# Nanobody variants against a Streptomycetaceae homeodomain-like domain-containing protein

The target is a homeodomain-like domain-containing protein from Streptomycetaceae, or possibly one domain of it.

Target sequence: MNLSSEQIDELRELAGSRHAPADVVLRARLVLWAAEGRRRKDIAELAGVAPNTVDRAKVRYLAGGIAQLASRKPGRGRDQVPRGRGAA

Starting nanobody, numbered sequentially along the chain: QLQLVESGGGLVQAGGSLRLSCTASGRMNYMGWFRQGPGKEREFVARIHTQVGYIYYADSVKGRFTISRDNAKNTLYLQMNSLKSEDTAVYYCAATNSYPKGRVEDFDSWGKGTRVTVSS

This is the structural model for those sequences.
């Protein structure tokens, strides 16, 4: 995961925020560790979360930056990925 | 270009309070306040991420000033409590989309300013 220095600085500020909800702060930290090149399973162990939680944070960030990390649910009410990727 | 109009400046006694408003013609990722005292450079006061809502204050105003936003009105507020003579300045509303570190050059849009005078 290759992020610009500006993206890294923004994530670091969010991850240190005392005003943001704890789950948003956690998601920012997961993305930062991924940007450092840490393996998915190592991030999950370090944070005490499921590996899928790491994947979802990365997907949310790439889809819409820190605003998407602050969303209450990723894809709340969203349709499922079409069955059989590439089959549509 | 985003248009920003400040209001609420005035004369107030030391220890008093004042609330500034900034009405924006649209939405940007970051909004904030700067100020320029007599003979000084324009300095950062506070900023908020308009979607995430996380906030950053200059050390000189922490605990005394509160930044907030009304999404429905596209209006930014600065509640200033426990005012001191050193808070005397023209206060500017500013906005940008890219992450600002708090420097003047980081912000793309500016209001004309509103004057705050704190008498001792």
């Amino acid at each position: 995961m290759n992020l610009s220095s500006e993206q890294i600085d923004e994530l670091r500020e969010l991850a240190g925020s005392r005003h943001a909800p704890a789950d948003v702060v956690l998601r920012a930290r997961l993305v930062l560790w991924a940007a450092e090149g840490r393996r998915r399973k190592d991030i999950a162990e370090l944070a005490g979360v499921a590996p899928n939680t790491v994947d979802r944070a990365k997907v949310r960030y790439l889809a819409g930056g820190i605003a998407q990390l602050a969303s209450r649910k990723p894809g709340r009410g969203r349709d499922q990925v079409p069955r059989g990727r590439g089959a549509a | 270009q985003l248009q920003l109009v400040e209001s609420g400046g005035g004369l107030v006694q030391a220890g008093g309070s004042l609330r500034l408003s900034c009405t924006a013609s649209g939405r940007m990722n970051y909004m904030g306040w700067f100020r320029q005292g007599p003979g000084k450079e324009r300095e950062f006061v506070a900023r908020i991420h308009t979607q995430v809502g996380y906030i950053y204050y200059a050390d000189s105003v922490k605990g005394r000033f509160t930044i907030s936003r009304d999404n429905a009105k596209n209006t930014l507020y600065l509640q200033m409590n426990s005012l001191k003579s050193e808070d005397t300045a023209v206060y500017y509303c500013a906005a940008t989309n890219s992450y600002p570190k708090g420097r003047v050059e980081d912000f793309d849009s500016w209001g004309k300013g509103t004057r705050v005078t704190v008498s001792s």

All structures and outcomes here are computed predictions, not measurements.

## Y54R and Y99V

The first design replaces two binder tyrosines. Y54 lies against target E13, L14 and I66, Y99 lies against target D9, E10 and E13, and both hydrogen-bond to E13. With Y54R and Y99V in place, predicted binding is far weaker than for the starting design, which remains the current lead. No reliable complex is modelled. Losing both rings probably removes too much of the interface.

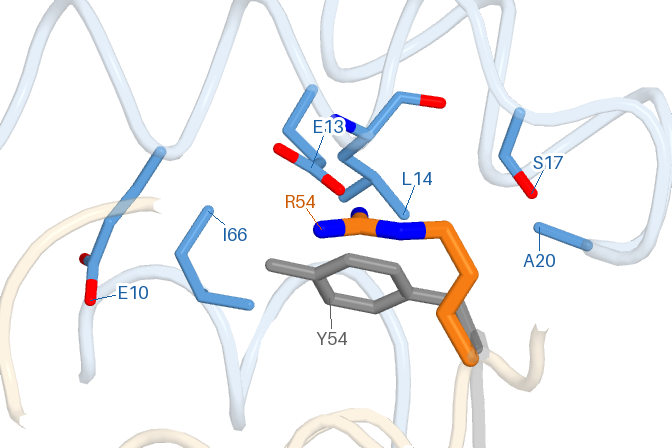
Y54R near target E13, L14 and I66, with the old side chain gray, the new one orange and target residues blue. Throughout, dashed lines are the polar contacts of just the one model drawn; the discussion ignores those that don't recur across predictions.

## I55W

Binder I55 rests against H19, in a target loop. Introducing I55W increases predicted affinity, and this design becomes the current lead. W55 keeps the packing and adds a backbone hydrogen bond to H19, which may account for the gain.

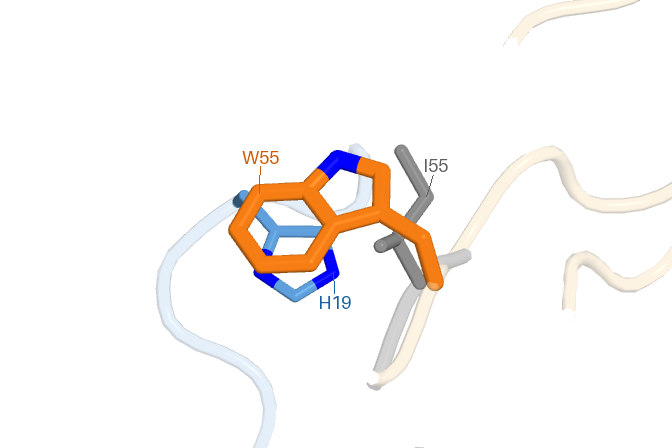
I55W beside target H19.

## H49D

Binder H49 contacts I66 and A67 on a target helix. The predicted outcome of H49D is a large loss of binding, so H49 stays. The variant has no dependable placement on the target. A short, charged aspartate is probably a poor partner for these nonpolar residues.

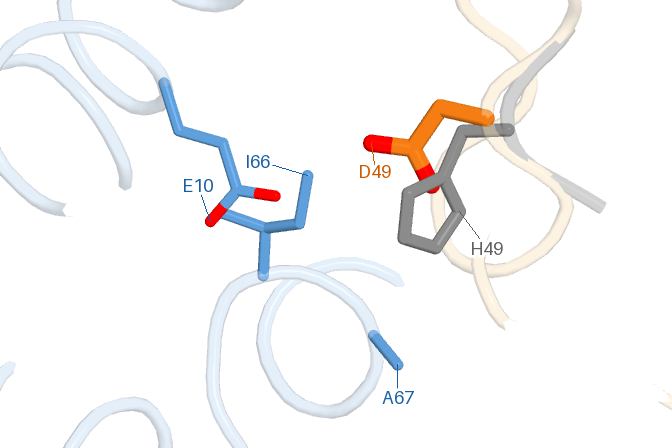
H49D laid onto the earlier design's pose, near target E10, I66 and A67.

## Y99H

Binder Y99 lies along target D9, E10 and E13 and hydrogen-bonds to E13. Should Y99H be adopted, the target is expected to be held about equally tightly, so the current lead stands. H99 makes the same contacts, while the binder shifts and its Y56 settles against E13. Another polar ring can apparently do the tyrosine's job.

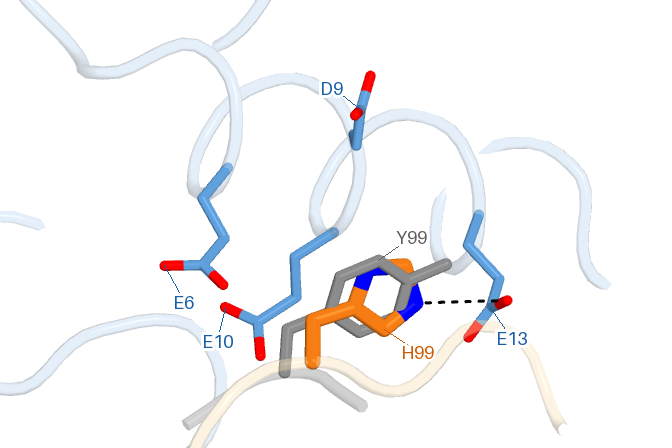
Y99H beside target E6, D9, E10 and E13.

## Y99K and K101R

Binder Y99 covers the target's acidic D9, E10 and E13, and binder K101 forms a salt bridge with D9. With Y99K and K101R in place, predicted binding is far weaker than for the current lead, and neither is kept. No convincing complex emerges. Positive charge alone seems insufficient on this acidic surface, though the two effects cannot be separated.

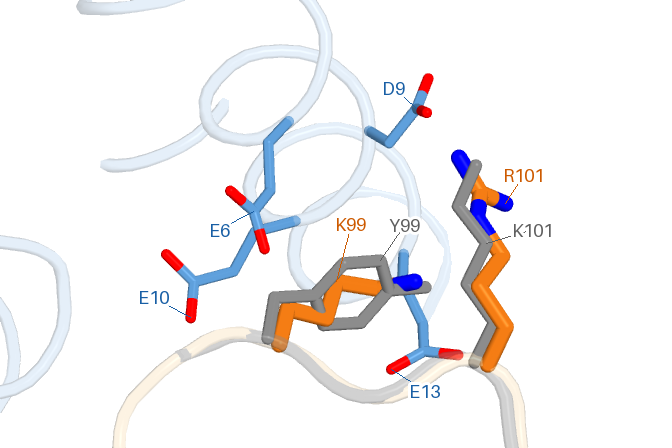
Y99K and K101R laid onto the earlier design's pose, near target D9, E10 and E13.

## W55S and Y99K

Binder W55 contacts target H19, while binder Y99 sits on the acidic helix. Introducing W55S and Y99K sharply decreases predicted affinity, and both are dropped. The binding geometry becomes uncertain. Y99K is shared with the previous design, which casts suspicion on it without isolating it.

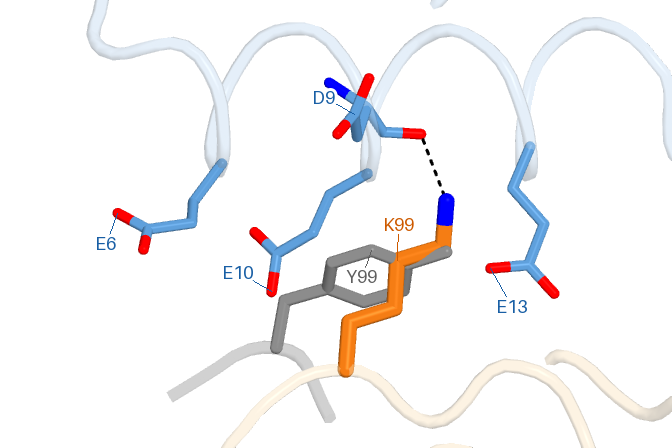
Y99K beside target E6, D9, E10 and E13.

## Y56F

Binder Y56 only grazes target E13. The predicted outcome of Y56F is no real change in binding, and the current lead keeps Y56. F56 is just as peripheral, suggesting that the hydroxyl contributes little.

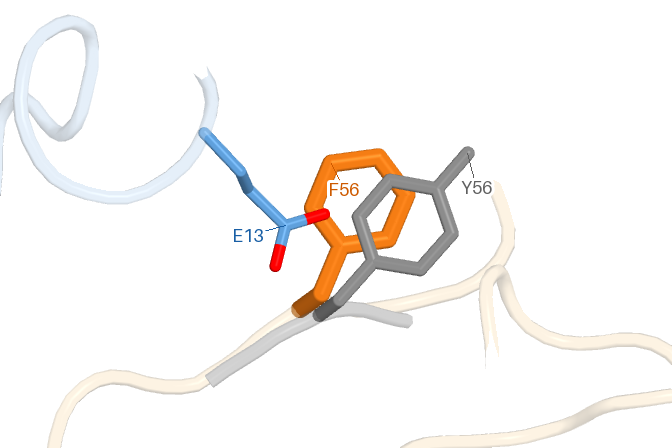
Y56F beside target E13.

## Y54N and W55S

Binder Y54 spans target E13, L14 and I66, and its neighbour W55 meets target H19. Should Y54N and W55S be adopted, the target is expected to be held more weakly, so neither goes forward. N54 retains a hydrogen bond to E13 but none of the packing, and S55 makes no lasting contact. The small polar side chains probably cover too little surface.

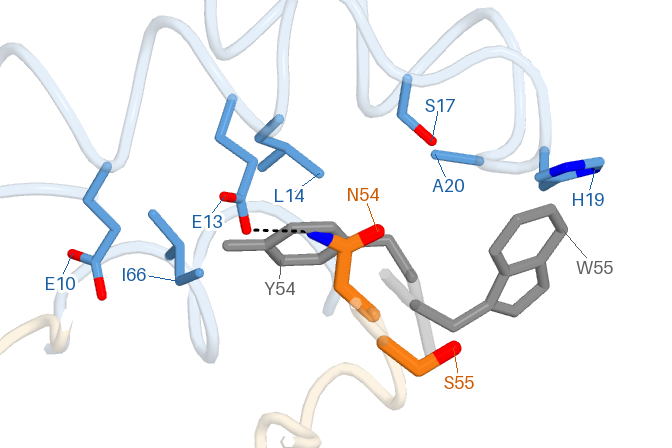
Y54N and W55S near target E13, L14, H19 and I66.

## V52L and Y54N

Binder V52 touches target I66 and A70, near where binder Y54 meets E13, L14 and I66. With V52L and Y54N in place, predicted binding is weaker than for the current lead, which stands. L52 additionally reaches target L14. N54 hydrogen-bonds to E13 and touches L14 but no longer reaches I66. Reduced packing at 54 is a plausible cause in both Y54N designs.

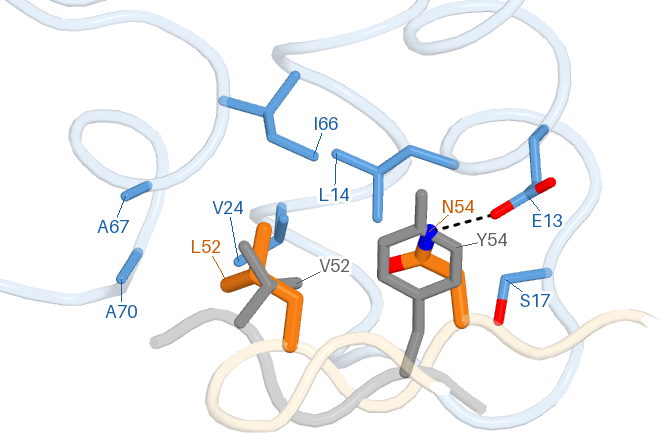
V52L and Y54N near target E13, L14, I66 and A70.

## T50W and Y54L

Binder T50 has no consistent target contact, whereas binder Y54 hydrogen-bonds to target E13 and lies against E13, L14 and I66. Introducing T50W and Y54L increases predicted affinity, and both join the current lead. L54 packs against E13 and L14 without the hydrogen bond, and binder V52 now reaches target V24. W50 makes no consistent contact either. Leucine may let this loop sit more snugly, or tryptophan may reshape it indirectly, so neither gets sole credit.

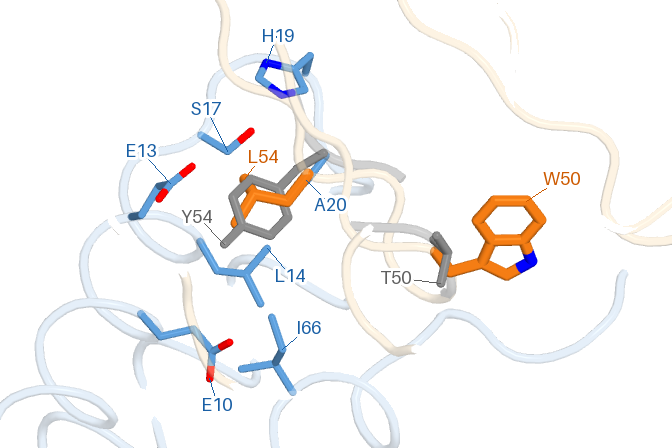
T50W and Y54L with target E13, L14, H19 and I66.

## K101H

Binder K101 pairs with the negative charge of target D9. The predicted outcome of K101H is a large loss of binding, so K101 stays. H101 offers D9 a hydrogen bond in place of the salt bridge. The binder also shifts, its H49 losing target A67 and its V52 losing target V24. The long, charged lysine may anchor the pose in a way that a mostly neutral histidine cannot.

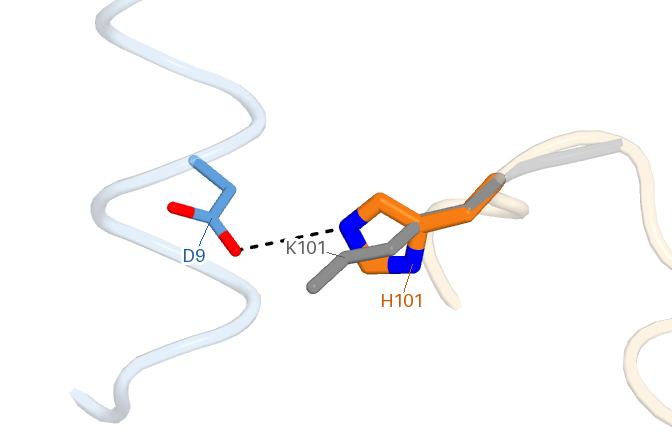
K101H beside target D9, with the old binder laid onto the new pose.

## Y99R

Binder Y99 rests on target D9 and E10 and hydrogen-bonds to E13. Should Y99R be adopted, the target is expected to be held more weakly, so Y99 stays. R99 keeps the packing and forms a salt bridge with E13, but the bridge between binder K101 and D9 disappears. The new charge pair seems not to repay the loss of the ring and the existing bridge.

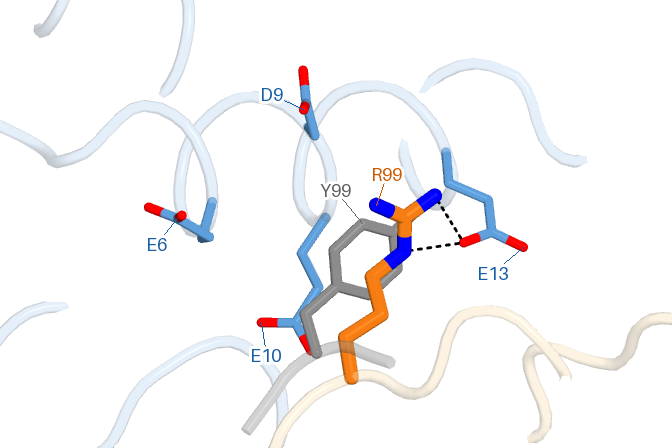
Y99R beside target E6, D9, E10 and E13.

## W55I and Y56H

In the current lead, W55 leans on target H19 without its earlier backbone hydrogen bond, and Y56 just brushes target E13. With W55I and Y56H in place, predicted binding is stronger, and this design becomes the current lead. The restored I55 still meets H19, and H56 remains marginal at E13. The pose shifts, but the contacts do not explain the gain.

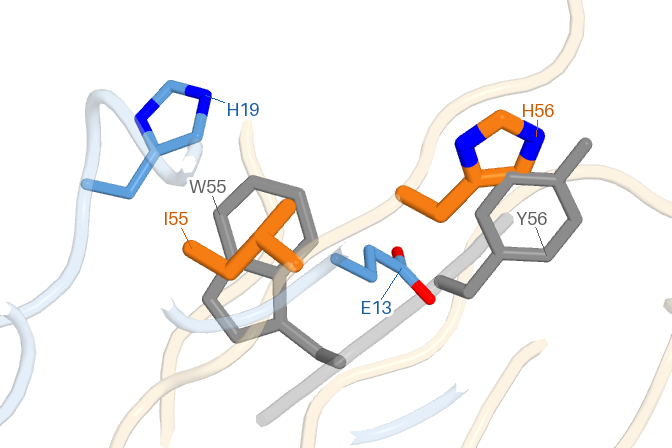
W55I and Y56H near target E13 and H19.

## L54F

Binder L54 sits against target E13 and L14. Introducing L54F greatly decreases predicted affinity, so L54 stays. F54 keeps both contacts and adds target I66, so lost contacts are not the explanation. A ring may fit the present loop less well than leucine, although tyrosine was accommodated in earlier leads.

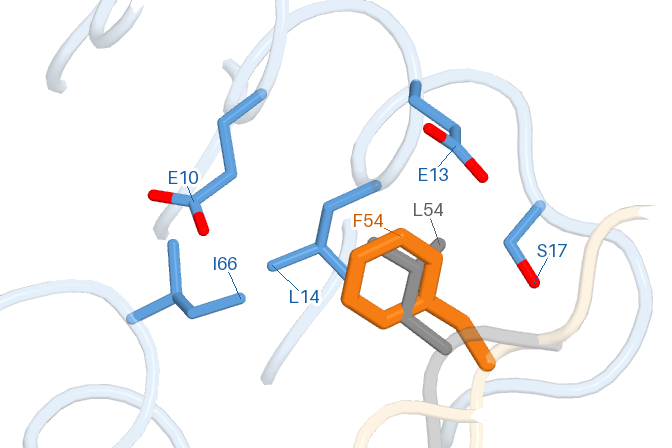
L54F near target E13, L14 and I66.

## L54I and Y99F

Binder L54 touches target E13 and L14, while binder Y99 lies along target E6, D9 and E10 and hydrogen-bonds to E13. The predicted outcome of L54I and Y99F is a large loss of binding, and neither is kept. I54 has the same partners as leucine, and F99 still packs but cannot make the hydrogen bond. Binder H49 and V52 lose target A67 and V24, respectively. The missing hydroxyl, the altered branching at 54, or both could be responsible.

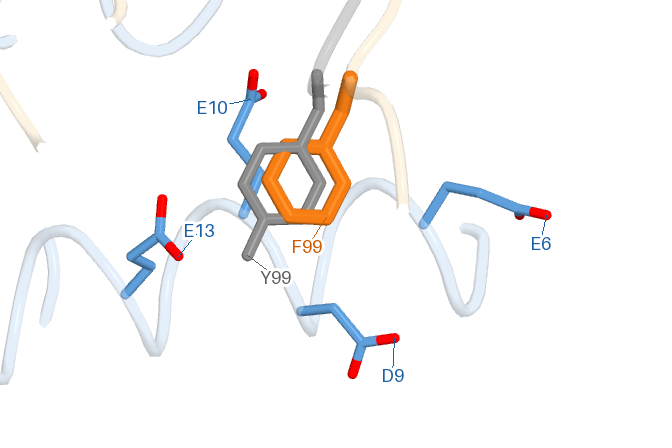
Y99F beside target E6, D9, E10 and E13.

## H49Y

Binder H49 fits against target I66 and A67. Should H49Y be adopted, the target is expected to be held far more weakly, so the current lead is unchanged. No trustworthy bound arrangement is found. Tyrosine may be too large for the space that histidine occupies.

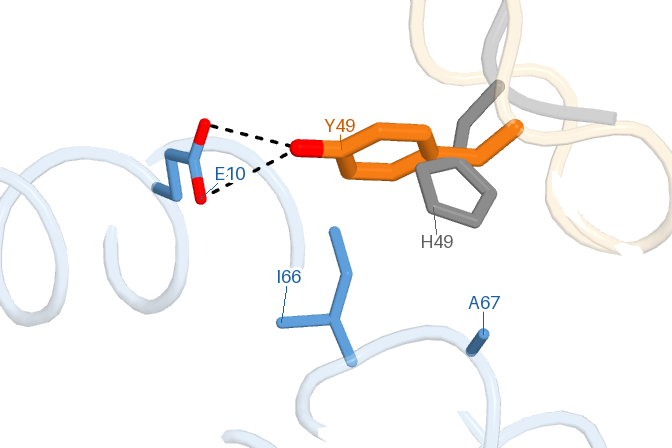
H49Y near target E10, I66 and A67.

## R47N and L54W

Binder R47 forms a salt bridge with target E13, and binder L54 contacts E13 and L14. With R47N and L54W in place, predicted binding is far weaker than for the current lead, and both are dropped. The variant cannot be placed reliably. Asparagine cannot supply the charge and tryptophan may crowd the site, but their shares are unknown.

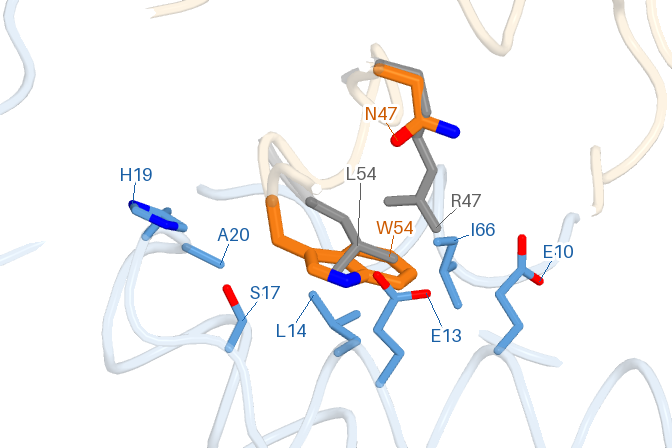
R47N and L54W laid onto the earlier design's pose, near target E13, L14 and I66.

## Overall best: T50W, Y54L and Y56H

The best design is the one reached with W55I and Y56H. Position 55 is back to isoleucine, leaving T50W, Y54L and Y56H as the net replacements. Its predicted binding is far stronger than the starting design's, and its interface is modelled with confidence.

Final sequence: QLQLVESGGGLVQAGGSLRLSCTASGRMNYMGWFRQGPGKEREFVARIHWQVGLIHYADSVKGRFTISRDNAKNTLYLQMNSLKSEDTAVYYCAATNSYPKGRVEDFDSWGKGTRVTVSS

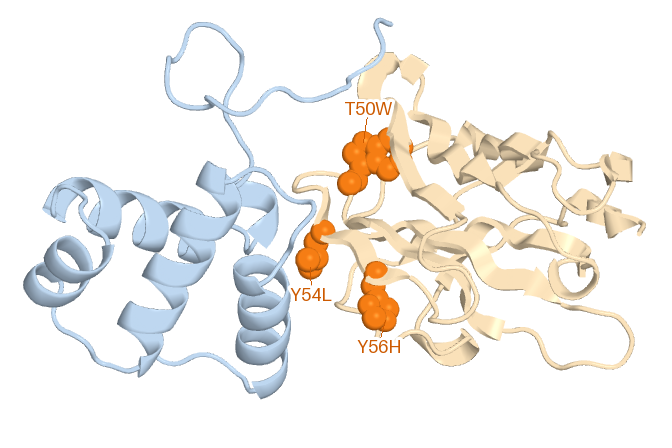
The final complex, with the target pale blue, the binder pale orange and side chains that differ from the start as orange spheres.

## What the predictions favor

On the target's acidic helix, the predictions favor precisely placed charges and hydrogen bonds. Binder R47 pairs with target E13, binder K101 pairs with D9, and binder Y30 hydrogen-bonds to E10. Binder position 99 does best with a ring that can also hydrogen-bond to E13, either tyrosine or histidine.

On the target's nonpolar patch, they favor moderately sized side chains. Binder H49 sits on I66 and A67, with binder Q51 also on A67. Binder V52 lies among target L14, V24, I66 and A70, and binder L54, introduced together with W50, meets E13 and L14. Binder position 55 suits a hydrophobic residue against target H19, while 56 tolerates several rings.

The predictions argue against aspartate or tyrosine at binder position 49, phenylalanine at 54, arginine at 99 and histidine at 101. Evidence from paired replacements also discourages small polar residues at 54 and 55, lysine or phenylalanine at 99, and removing the charge at 47.